Q: The target is a MarR family winged helix-turn-helix transcriptional regulator from Frisingicoccus sp.

Target sequence: MENHSFLIYGKHFRQFYHQEFQTLCAEYALSQLEIDILLFLKNNPSFNTARDICLMRGFAKSNVSKALETLKAKGYIFSQEDTESRKVHRLFLKQEKEVTIQKFLECQKNCFSVMLEGFSEKELETFRSFMQRVDENMVCRLK

Starting minibinder: GFTQEDLQEVIRSFDALEESGKGSFPQYYAVAKRGGQIYAETDVSKLPPEDRKKLEELKDLNNFFSLLVDYL

The two are predicted to dock like this:
């Protein structure tokens, strides 16, 4: 159990998170990536392009493209050309799937509740502040 | 897009953190965020296996941090 690297935490998160979604993936015949995309759109409605999904979650473009096709065919999403740019397609969750997507959202919330068990409110506020401070330092240097 | 130089810069940053053995949370957070963005727009099948592994590790860490930030 060493060490100084935070990289193992990403691996442990992926393993735990995927484990917790296994039953839902099987029940709804969706991949983890497909559920990840639905939750991204639910949680980030103003960032609703394929490019947004790829860049903000670090998903590979080809995998996202295939997942979006599947989600459209299964009736989870639809796309529309942006009103200001015909090259941009915006993605929207279908209302008929709202109850199902809420189940995925509750699973996600439970994952984080488990991961954050035992933390005080003050500890969580401090952690949020650290992440915000790192982001602010980076943003101040962006062109 | 991202250039070949951008890719090599993030790999060098990864190597520096690992070589130091003392990378901090803010340093890993920044490198992971950058690495995840590059991963999304890079054909990793064309990378040397070691570089691909490094970029995949950064992508996993970025995913963790991104979802945690959204939750908090």
């Amino acid at each position: 159990m060493e060490n100084h690297s935070f990289l193992i935490y990403g691996k442990h998160f992926r393993q735990f998170y995927h484990q917790e979604f296994q039953t839902l993936c099987a029940e709804y015949a969706l991949s983890q990536l497909e559920i990840d995309i639905l939750l991204f759109l639910k949680n980030n409605p103003s960032f609703n392009t394929a490019r947004d999904i790829c860049l903000m979650r670090g998903f590979a473009k080809s995998n996202v493209s295939k997942a979006l096709e599947t989600l459209k065919a299964k009736g989870y999403i639809f796309s529309q050309e942006d009103t200001e740019s015909r090259k941009v397609h915006r993605l929207f969750l279908k209302q008929e799937k709202e109850v199902t997507i809420q189940k995925f959202l509750e699973c996600q919330k439970n994952c984080f509740s488990v991961m954050l068990e035992g933390f005080s409110e003050k500890e969580l506020e401090t952690f949020r502040s650290f992440m915000q401070r790192v982001d602010e330092n980076m943003v101040c240097r962006l062109k | 897009g991202f250039t070949q130089e951008d890719l090599q810069e993030v790999i060098r940053s990864f190597d520096a953190l690992e070589e130091s053995g003392k990378g901090s949370f803010p340093q890993y957070y920044a490198v992971a965020k950058r690495g995840g963005q590059i991963y999304a727009e890079t054909d990793v099948s064309k990378l040397p296996p070691e570089d691909r592994k490094k970029l995949e590790e950064l992508k996993d860490l970025n995913n963790f941090f991104s979802l945690l930030v959204d939750y908090l």

A: Every structure and effect here is a computed prediction, with nothing measured in a lab.

Q: The first design is F25L+G36E+E57H+D60W. Binder Phe25 rests on target Phe6, Phe127 and Met131, Gly36 grazes target Gly58, Glu57 meets target Leu7, and Asp60 forms a salt bridge with target Arg14. Is this tolerated without loss of affinity?

A: No, predicted affinity drops. Binder Leu25 keeps target Phe6 but trades its other partners for Phe130, while Trp60 spreads over target Gly10, Phe13, Arg14 and His18. That packing may not repay the lost salt bridge, though no mutation is isolated.

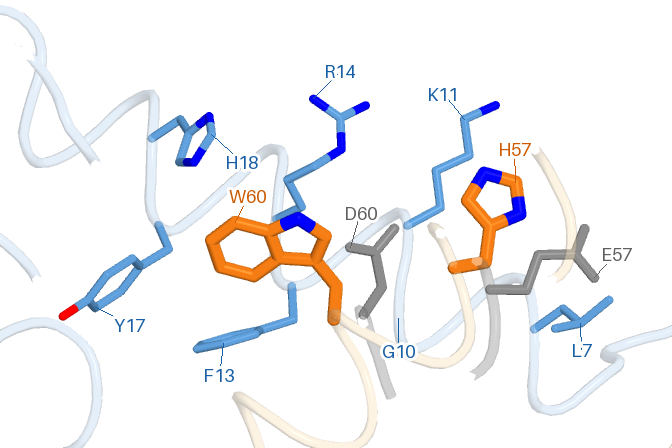
D60W and E57H near target Leu7, Lys11, Arg14 and His18, with old side chains gray, new ones orange and target residues blue. The close-ups each come from a single predicted structure, whose polar contacts are dashed; some don't hold up in repeat predictions, and the text doesn't count them.

Q: In G21A+A40P, binder Gly21 is a loop residue with no lasting contact, and Ala40 sits against target Cys54, Leu55 and Gly58. Does the pair weaken or strengthen binding?

A: It greatly weakens predicted binding, and the binder cannot be placed reliably. Proline lacks the backbone hydrogen a helix uses and may distort the second helix, although the loop could also need glycine's flexibility.

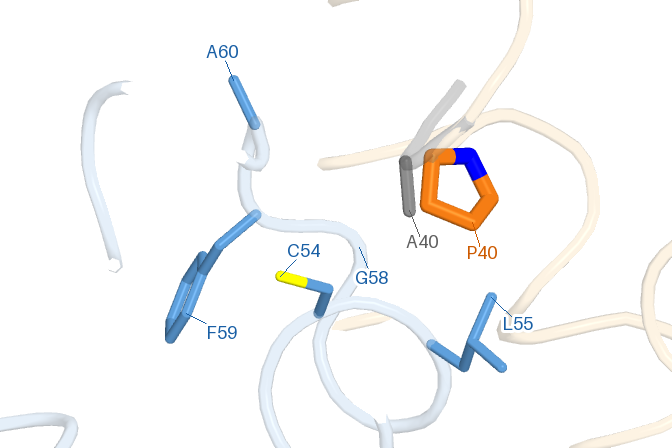
A40P beside target Cys54, Leu55 and Gly58.

Q: G23R+K59R replaces binder Gly23, which brushes target Phe6, and Lys59, which lies on target Gly58. Does it bind less well than the reference, our best design so far?

A: No, it is predicted to bind about as well. Binder Arg23 only skims the target's N-terminal residues. Arg59 approaches the similarly positive target Arg14, apparently at little net cost.

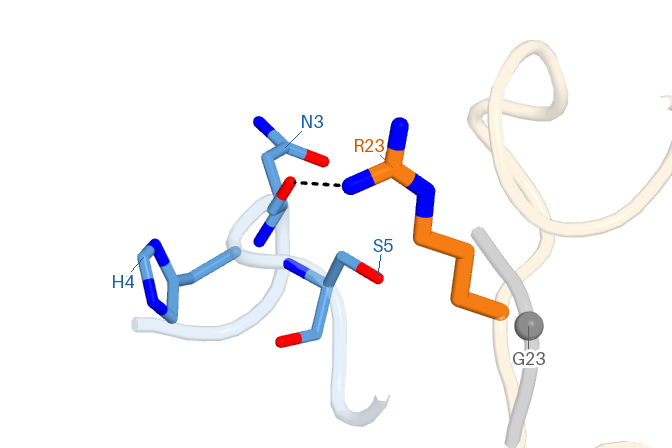
G23R with target Asn3, His4 and Ser5.

Q: Take F25P+P26A+A40E+D51V. Binder Phe25 and Ala40 sit as before, Pro26 touches target Val134, and Asp51 has no regular partner. Summarise the consequence for binding.

A: Reduced binding is predicted. Binder Pro25 retains only target Phe6, Ala26 hardly reaches target Val134, and Glu40 meets target Cys54 and Lys61. Thinner hydrophobic packing is one plausible cause.

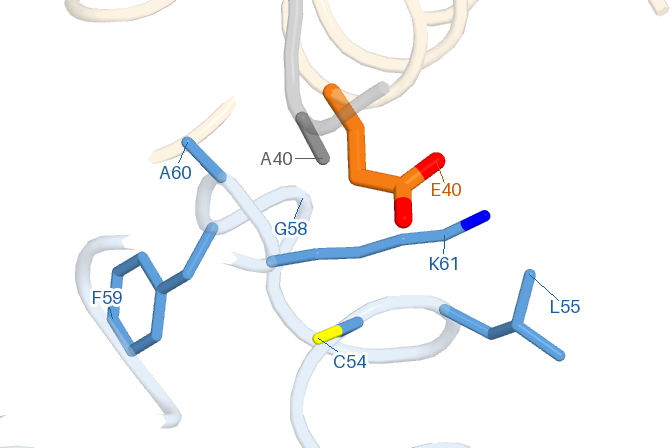
A40E near target Cys54, Leu55 and Lys61.

Q: K33R+G36N+A40R+L67E revisits binder Gly36 and Ala40. It also replaces Lys33, paired with target Asp135, and Leu67, nestled among target Phe13, Tyr17, Arg57 and Phe112. Is affinity preserved?

A: No, computed affinity falls sharply. Binder Arg33 keeps the salt bridge, but Arg40 holds only target Leu55. Glu67 pairs with target Arg57 and loses Tyr17. Putting a charge among aromatic rings may cost more than the new pairing returns.

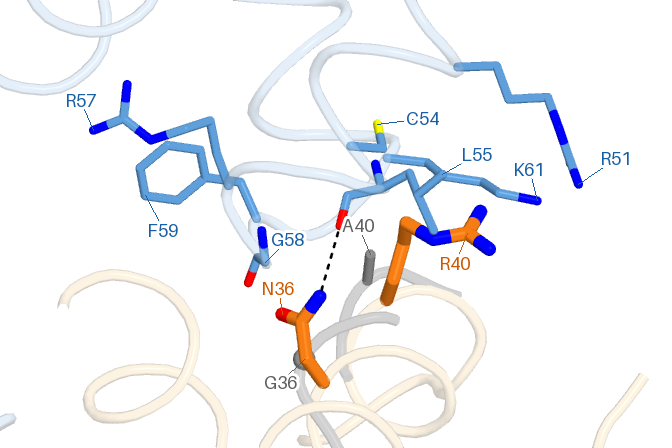
A40R and G36N around target Cys54, Leu55, Arg57 and Gly58.

Q: E41R+D60A changes two salt-bridging residues: binder Glu41 pairs with target Arg51, and binder Asp60 with target Arg14. Does binding weaken or strengthen?

A: It weakens in the prediction. Binder Arg41 puts positive charge near target Arg51, and Ala60 makes no consistent contact. Losing both charge pairs probably explains it, but their shares cannot be separated.

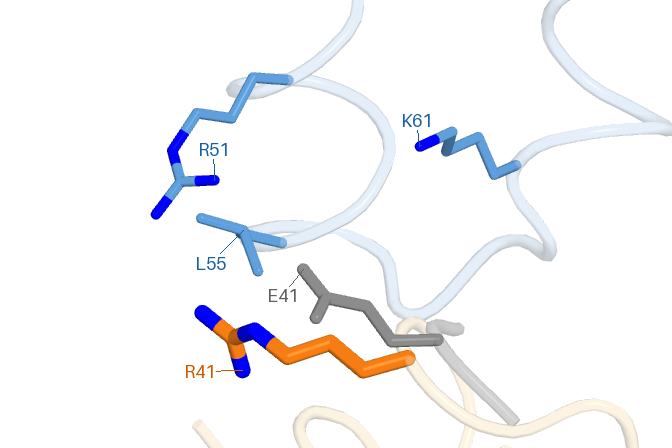
E41R with target Arg51, Leu55 and Lys61.

Q: K33H+D60N replaces the binder's salt-bridge partners for target Asp135 and Arg14. Does it bind less well than the reference?

A: Yes, it is expected to bind less well. Binder His33 lies against target Met138, and Asn60 still touches target Arg14 but has no charge. New hydrogen bonds to target Met56 and Arg57 seem insufficient to offset the two missing bridges.

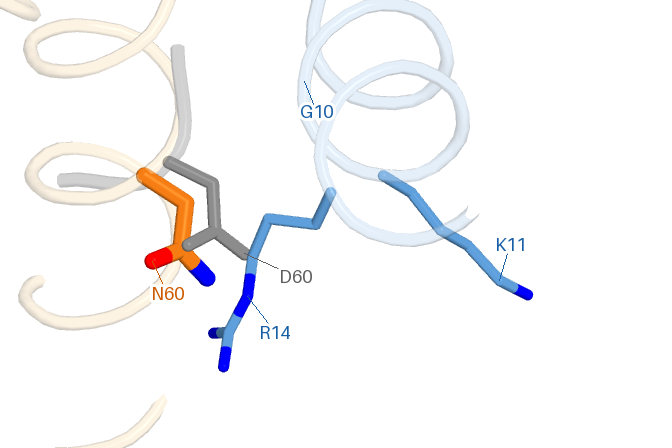
D60N beside target Gly10, Lys11 and Arg14.

Q: In F25Y+L68E, binder Phe25 starts against target Phe6, Phe127 and Met131, and binder Leu68 against target Phe112, Leu116 and Phe127. What is the consequence for binding?

A: Greatly reduced binding, as modelled. Binder Tyr25 keeps only target Phe6, and Glu68 scarcely reaches target Phe127. Both mutations bring polar groups to an oily surface, which probably cannot compensate them for shedding water.

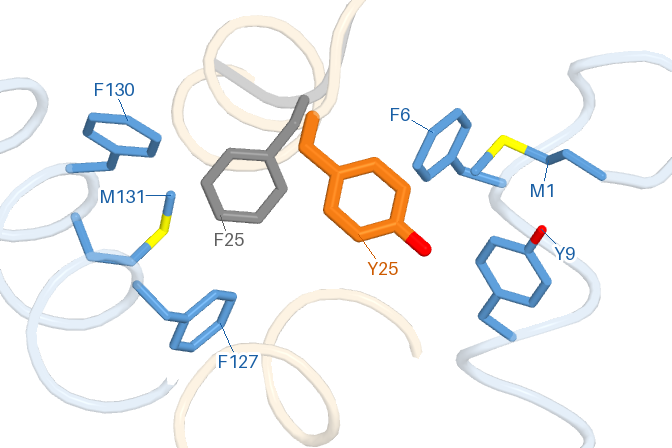
F25Y among target Phe6, Phe127, Phe130 and Met131.

Q: A40S+K59A changes binder Ala40, on target Cys54, Leu55 and Gly58, and binder Lys59, also on Gly58. Is it tolerated without loss of affinity?

A: Yes, and predicted affinity even improves, so both mutations enter the reference. Binder Ser40 touches target Cys54 and Gly58, while Ala59 makes only faint contact. Binder Asn63 now meets target Phe59, and Ser66 hydrogen-bonds to target Arg57 and the Met56 backbone. Trimming the lysine may let the third helix settle against this stretch, though the serine could contribute too.

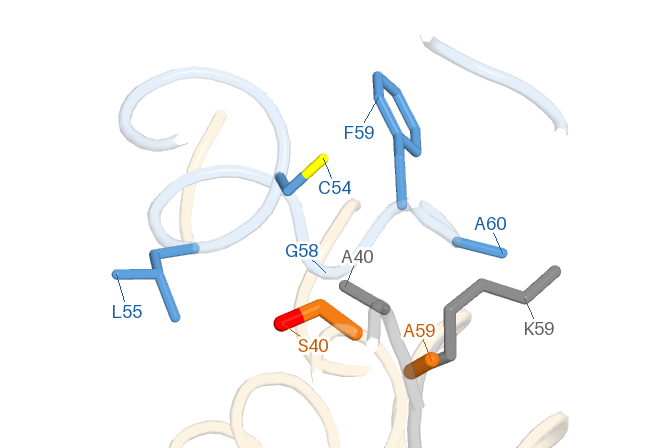
A40S and K59A near target Cys54, Gly58 and Phe59.

Q: Consider G35A+V44K+F65M+L67H. Binder Gly35 and Val44 have no stable contacts, Phe65 now touches target Phe6, and Leu67 meets target Phe13, Tyr17, Arg57 and Phe112. Does this weaken or strengthen binding?

A: It strengthens predicted binding, and all four are carried forward. Binder Met65 keeps target Phe6, His67 keeps target Phe13 and Arg57, Lys44 grazes target Ala60, and Ala35 stays clear. Binder Ser40 gains a backbone-to-backbone hydrogen bond with target Lys61, while binder Lys54 and Leu58 reach target Leu7. The benefit may come from a shift in seating, with no single mutation clearly responsible.

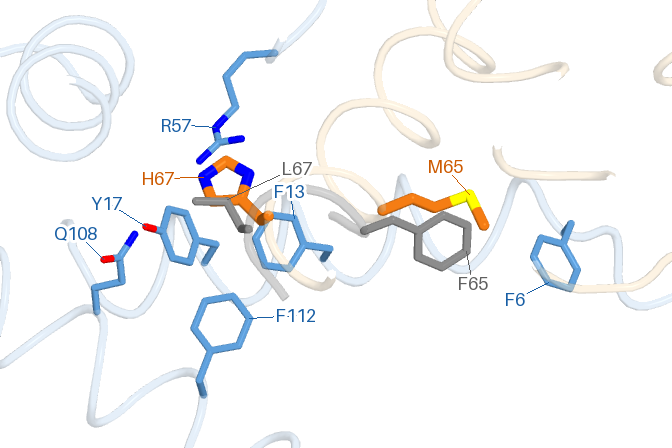
L67H and F65M with target Phe6, Phe13, Tyr17, Arg57 and Phe112.

Q: S40W+L68F enlarges binder Ser40, on target Cys54 and Lys61, and binder Leu68, now on target Phe112. Does it bind less well than the new reference?

A: Yes, far less well by prediction. Binder Trp40 touches target Cys54, Leu55 and Lys61 but loses the backbone hydrogen bond. Phe68 shifts to target Leu116 and Phe127, and hydrogen bonds to target Arg57 disappear. The added bulk probably disturbs a close fit.

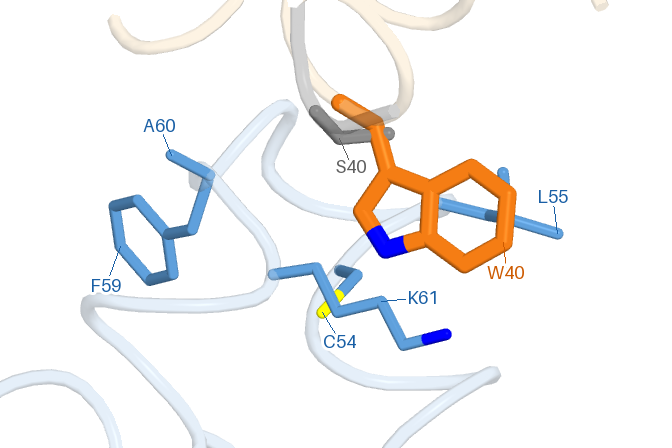
S40W beside target Cys54, Leu55 and Lys61.

Q: Next is E18R+E41L+L61N+N63S. Binder Glu18 hydrogen-bonds to target Ser5 and the Phe6 backbone, Glu41 skims target Leu55 and Lys61, Leu61 covers target Phe6 and Leu7, and Asn63 bonds to the target's Arg57 backbone. Summarise the effect.

A: Much weaker binding is expected. Binder Arg18 and Ser63 lose those hydrogen bonds, and Asn61 exchanges packing against target Leu7 for bonds to the target backbone. The new contacts, including binder Leu41 on target Leu55, apparently cannot replace the old ones.

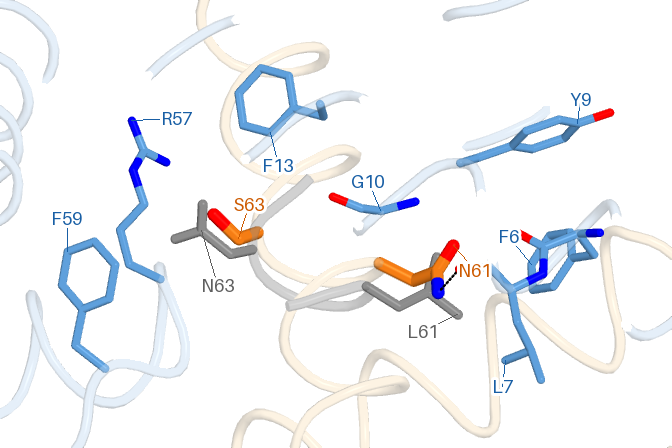
L61N and N63S near target Phe6, Leu7, Gly10 and Arg57.

Q: K54R+N63S alters binder Lys54, on target Leu7, and again Asn63, bonded to target Arg57. Is it tolerated?

A: Yes, with predicted affinity about unchanged. Both contacts fade, while binder Ser40 gains a hydrogen bond to the target's Phe59 backbone, perhaps compensating. This suggests N63S alone does not explain the previous design's large loss.

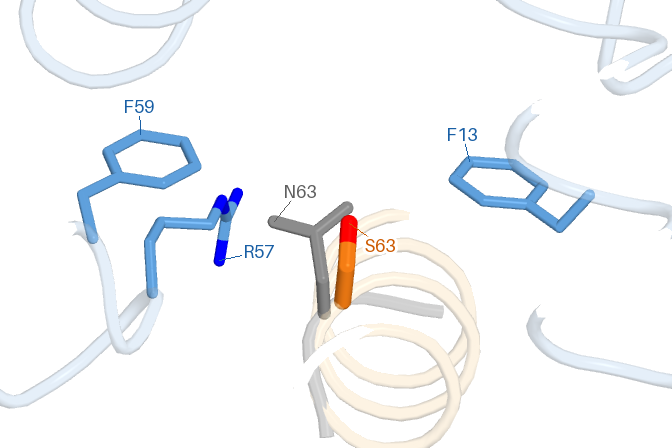
N63S with target Phe13, Arg57 and Phe59.

Q: In Q37L+E57D, binder Gln37 starts on target Leu55 and binder Glu57 on target Leu7. Is binding weaker or stronger?

A: Far weaker, as computed. Both positions keep their partners, and binder Asp57 adds a salt bridge to target Lys11. Binder Lys53 also nears that positive charge, and Glu18 loses its bond to target Phe6, but the contacts do not readily explain so large a drop.

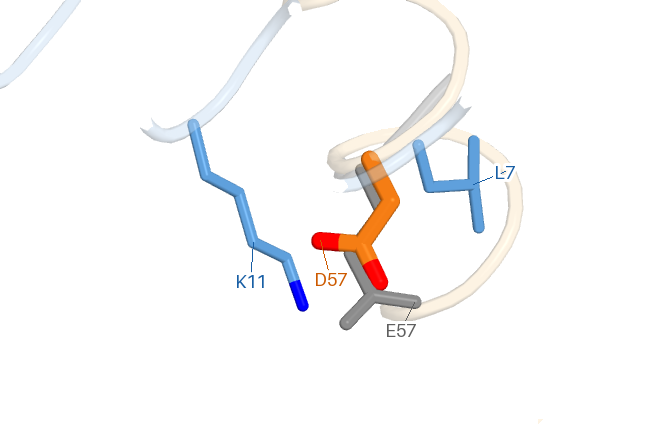
E57D beside target Leu7 and Lys11.

Q: Q37N+E57D changes the same binder residues, on target Leu55 and Leu7. Does it bind less well than the reference?

A: No, about as well in the prediction. Binder Asn37 stays on target Leu55, and Asp57 again pairs with target Lys11. Only position 37 differs from the previous design, so asparagine is favored over leucine here, possibly because the site is partly exposed to water.

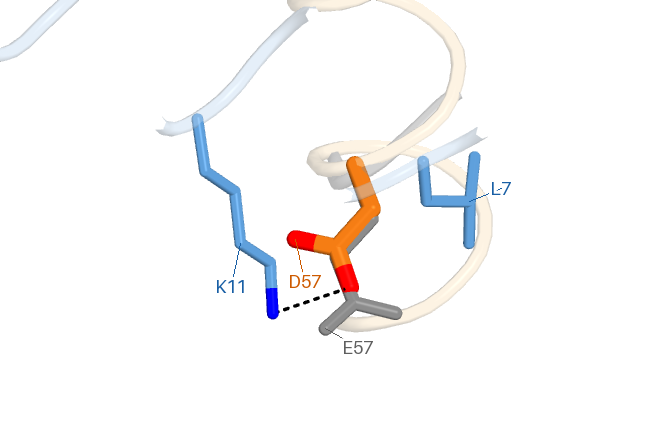
E57D with target Leu7 and Lys11.

Q: Take F25H+K33P+Q37N+L58R. Binder Phe25 lies on target Phe127 and Met131, Lys33 now lacks a steady partner, Gln37 meets target Leu55, and Leu58 meets target Leu7. What happens to binding?

A: Predicted binding is greatly reduced, and no dependable bound arrangement emerges. Proline may break the binder's second helix, while His25 and Arg58 replace hydrophobic side chains with polar or charged ones. Any of these could contribute.

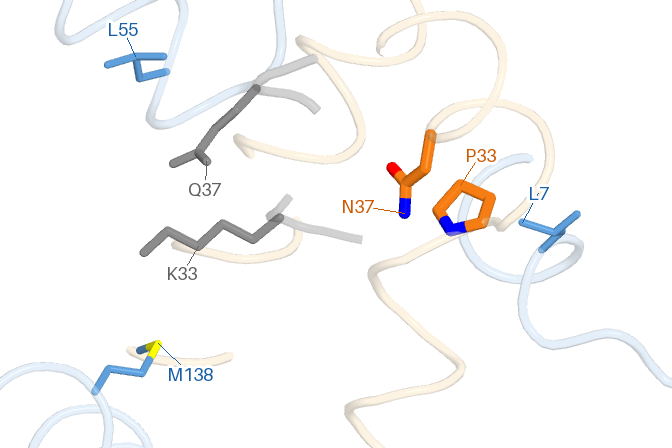
Q37N and K33P laid onto the reference's pose, with target Leu7, Leu55 and Met138.

Q: Q37I+D70E replaces binder Gln37, on target Leu55, and binder Asp70, salt-bridged to target Arg57. Is it tolerated without loss of affinity?

A: No, modelled affinity declines. Both contacts persist, and binder Glu70 adds hydrogen bonds to target Asn43 and Asn44, but binder Leu61 leaves target Leu7. A hydrophobic residue at 37 may again be unfavorable, although D70E cannot be cleared.

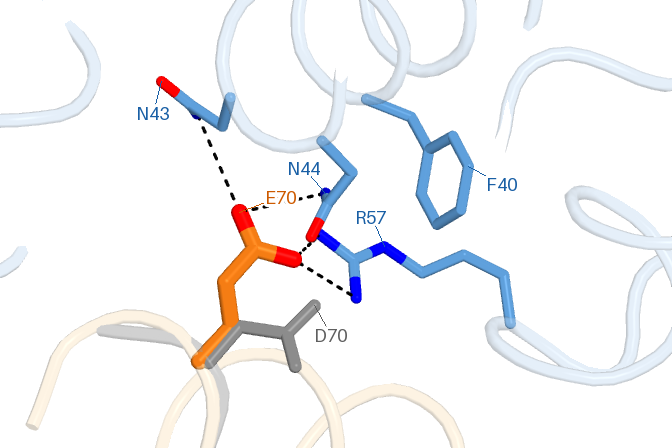
D70E near target Asn43, Asn44 and Arg57.

Q: In E18V+Y28E+K33D+M65I, binder Glu18 bonds to target Ser5 and Phe6, binder Tyr28 and Met65 rest on that same Phe6, and Lys33 is free. Does this weaken or strengthen binding?

A: It sharply weakens predicted binding. Binder Val18 loses the hydrogen bonds, Ile65 leaves target Phe6, and Glu28 bonds to that residue's backbone instead of packing against it. A loosened hold on the target's N-terminal segment is the likely cause.

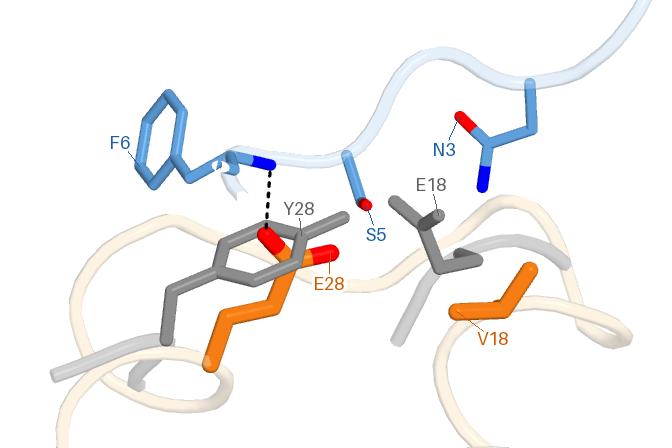
E18V and Y28E around target Asn3, Ser5 and Phe6.

Q: Which design is best overall?

A: The one carrying G35A+A40S+V44K+K59A+F65M+L67H. It is predicted to bind far better than the start, with a confidently modelled interface.

Its sequence: GFTQEDLQEVIRSFDALEESGKGSFPQYYAVAKRAGQIYSETDKSKLPPEDRKKLEELADLNNFMSHLVDYL

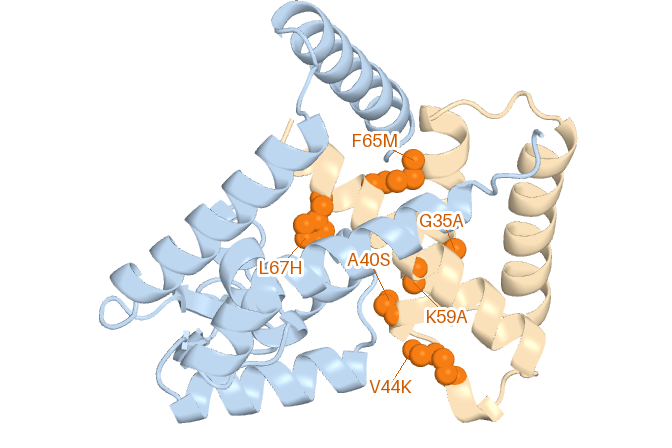
The whole final complex, with the target pale blue, the binder pale orange and side chains that differ from the start as orange spheres.

Q: What does this target want from a binder?

A: The predictions favor hydrophobic cover in two areas. Binder Phe14, Tyr28, Leu58, Leu61 and Met65 surround target Phe6 and Leu7. Binder Phe25, Phe64, Leu68, Tyr71 and Leu72 cover target Phe13, Phe112, Leu116, Phe127 and Met131.

Around these, they favor binder Glu18 for hydrogen bonds to target Ser5 and Phe6, Asp60 opposite target Arg14, and binder Ser66, His67 and Asp70 around target Arg57. Binder position 40 suits a small residue such as serine, combined with alanine at 59, and position 37 suits an amide.

They disfavor bulk at 40, charge at 68, branched hydrophobic residues at 37, new prolines in the second helix, and giving up Glu18, Phe25 or Asp60. Because the mutations come in groups, most of these preferences are inferences.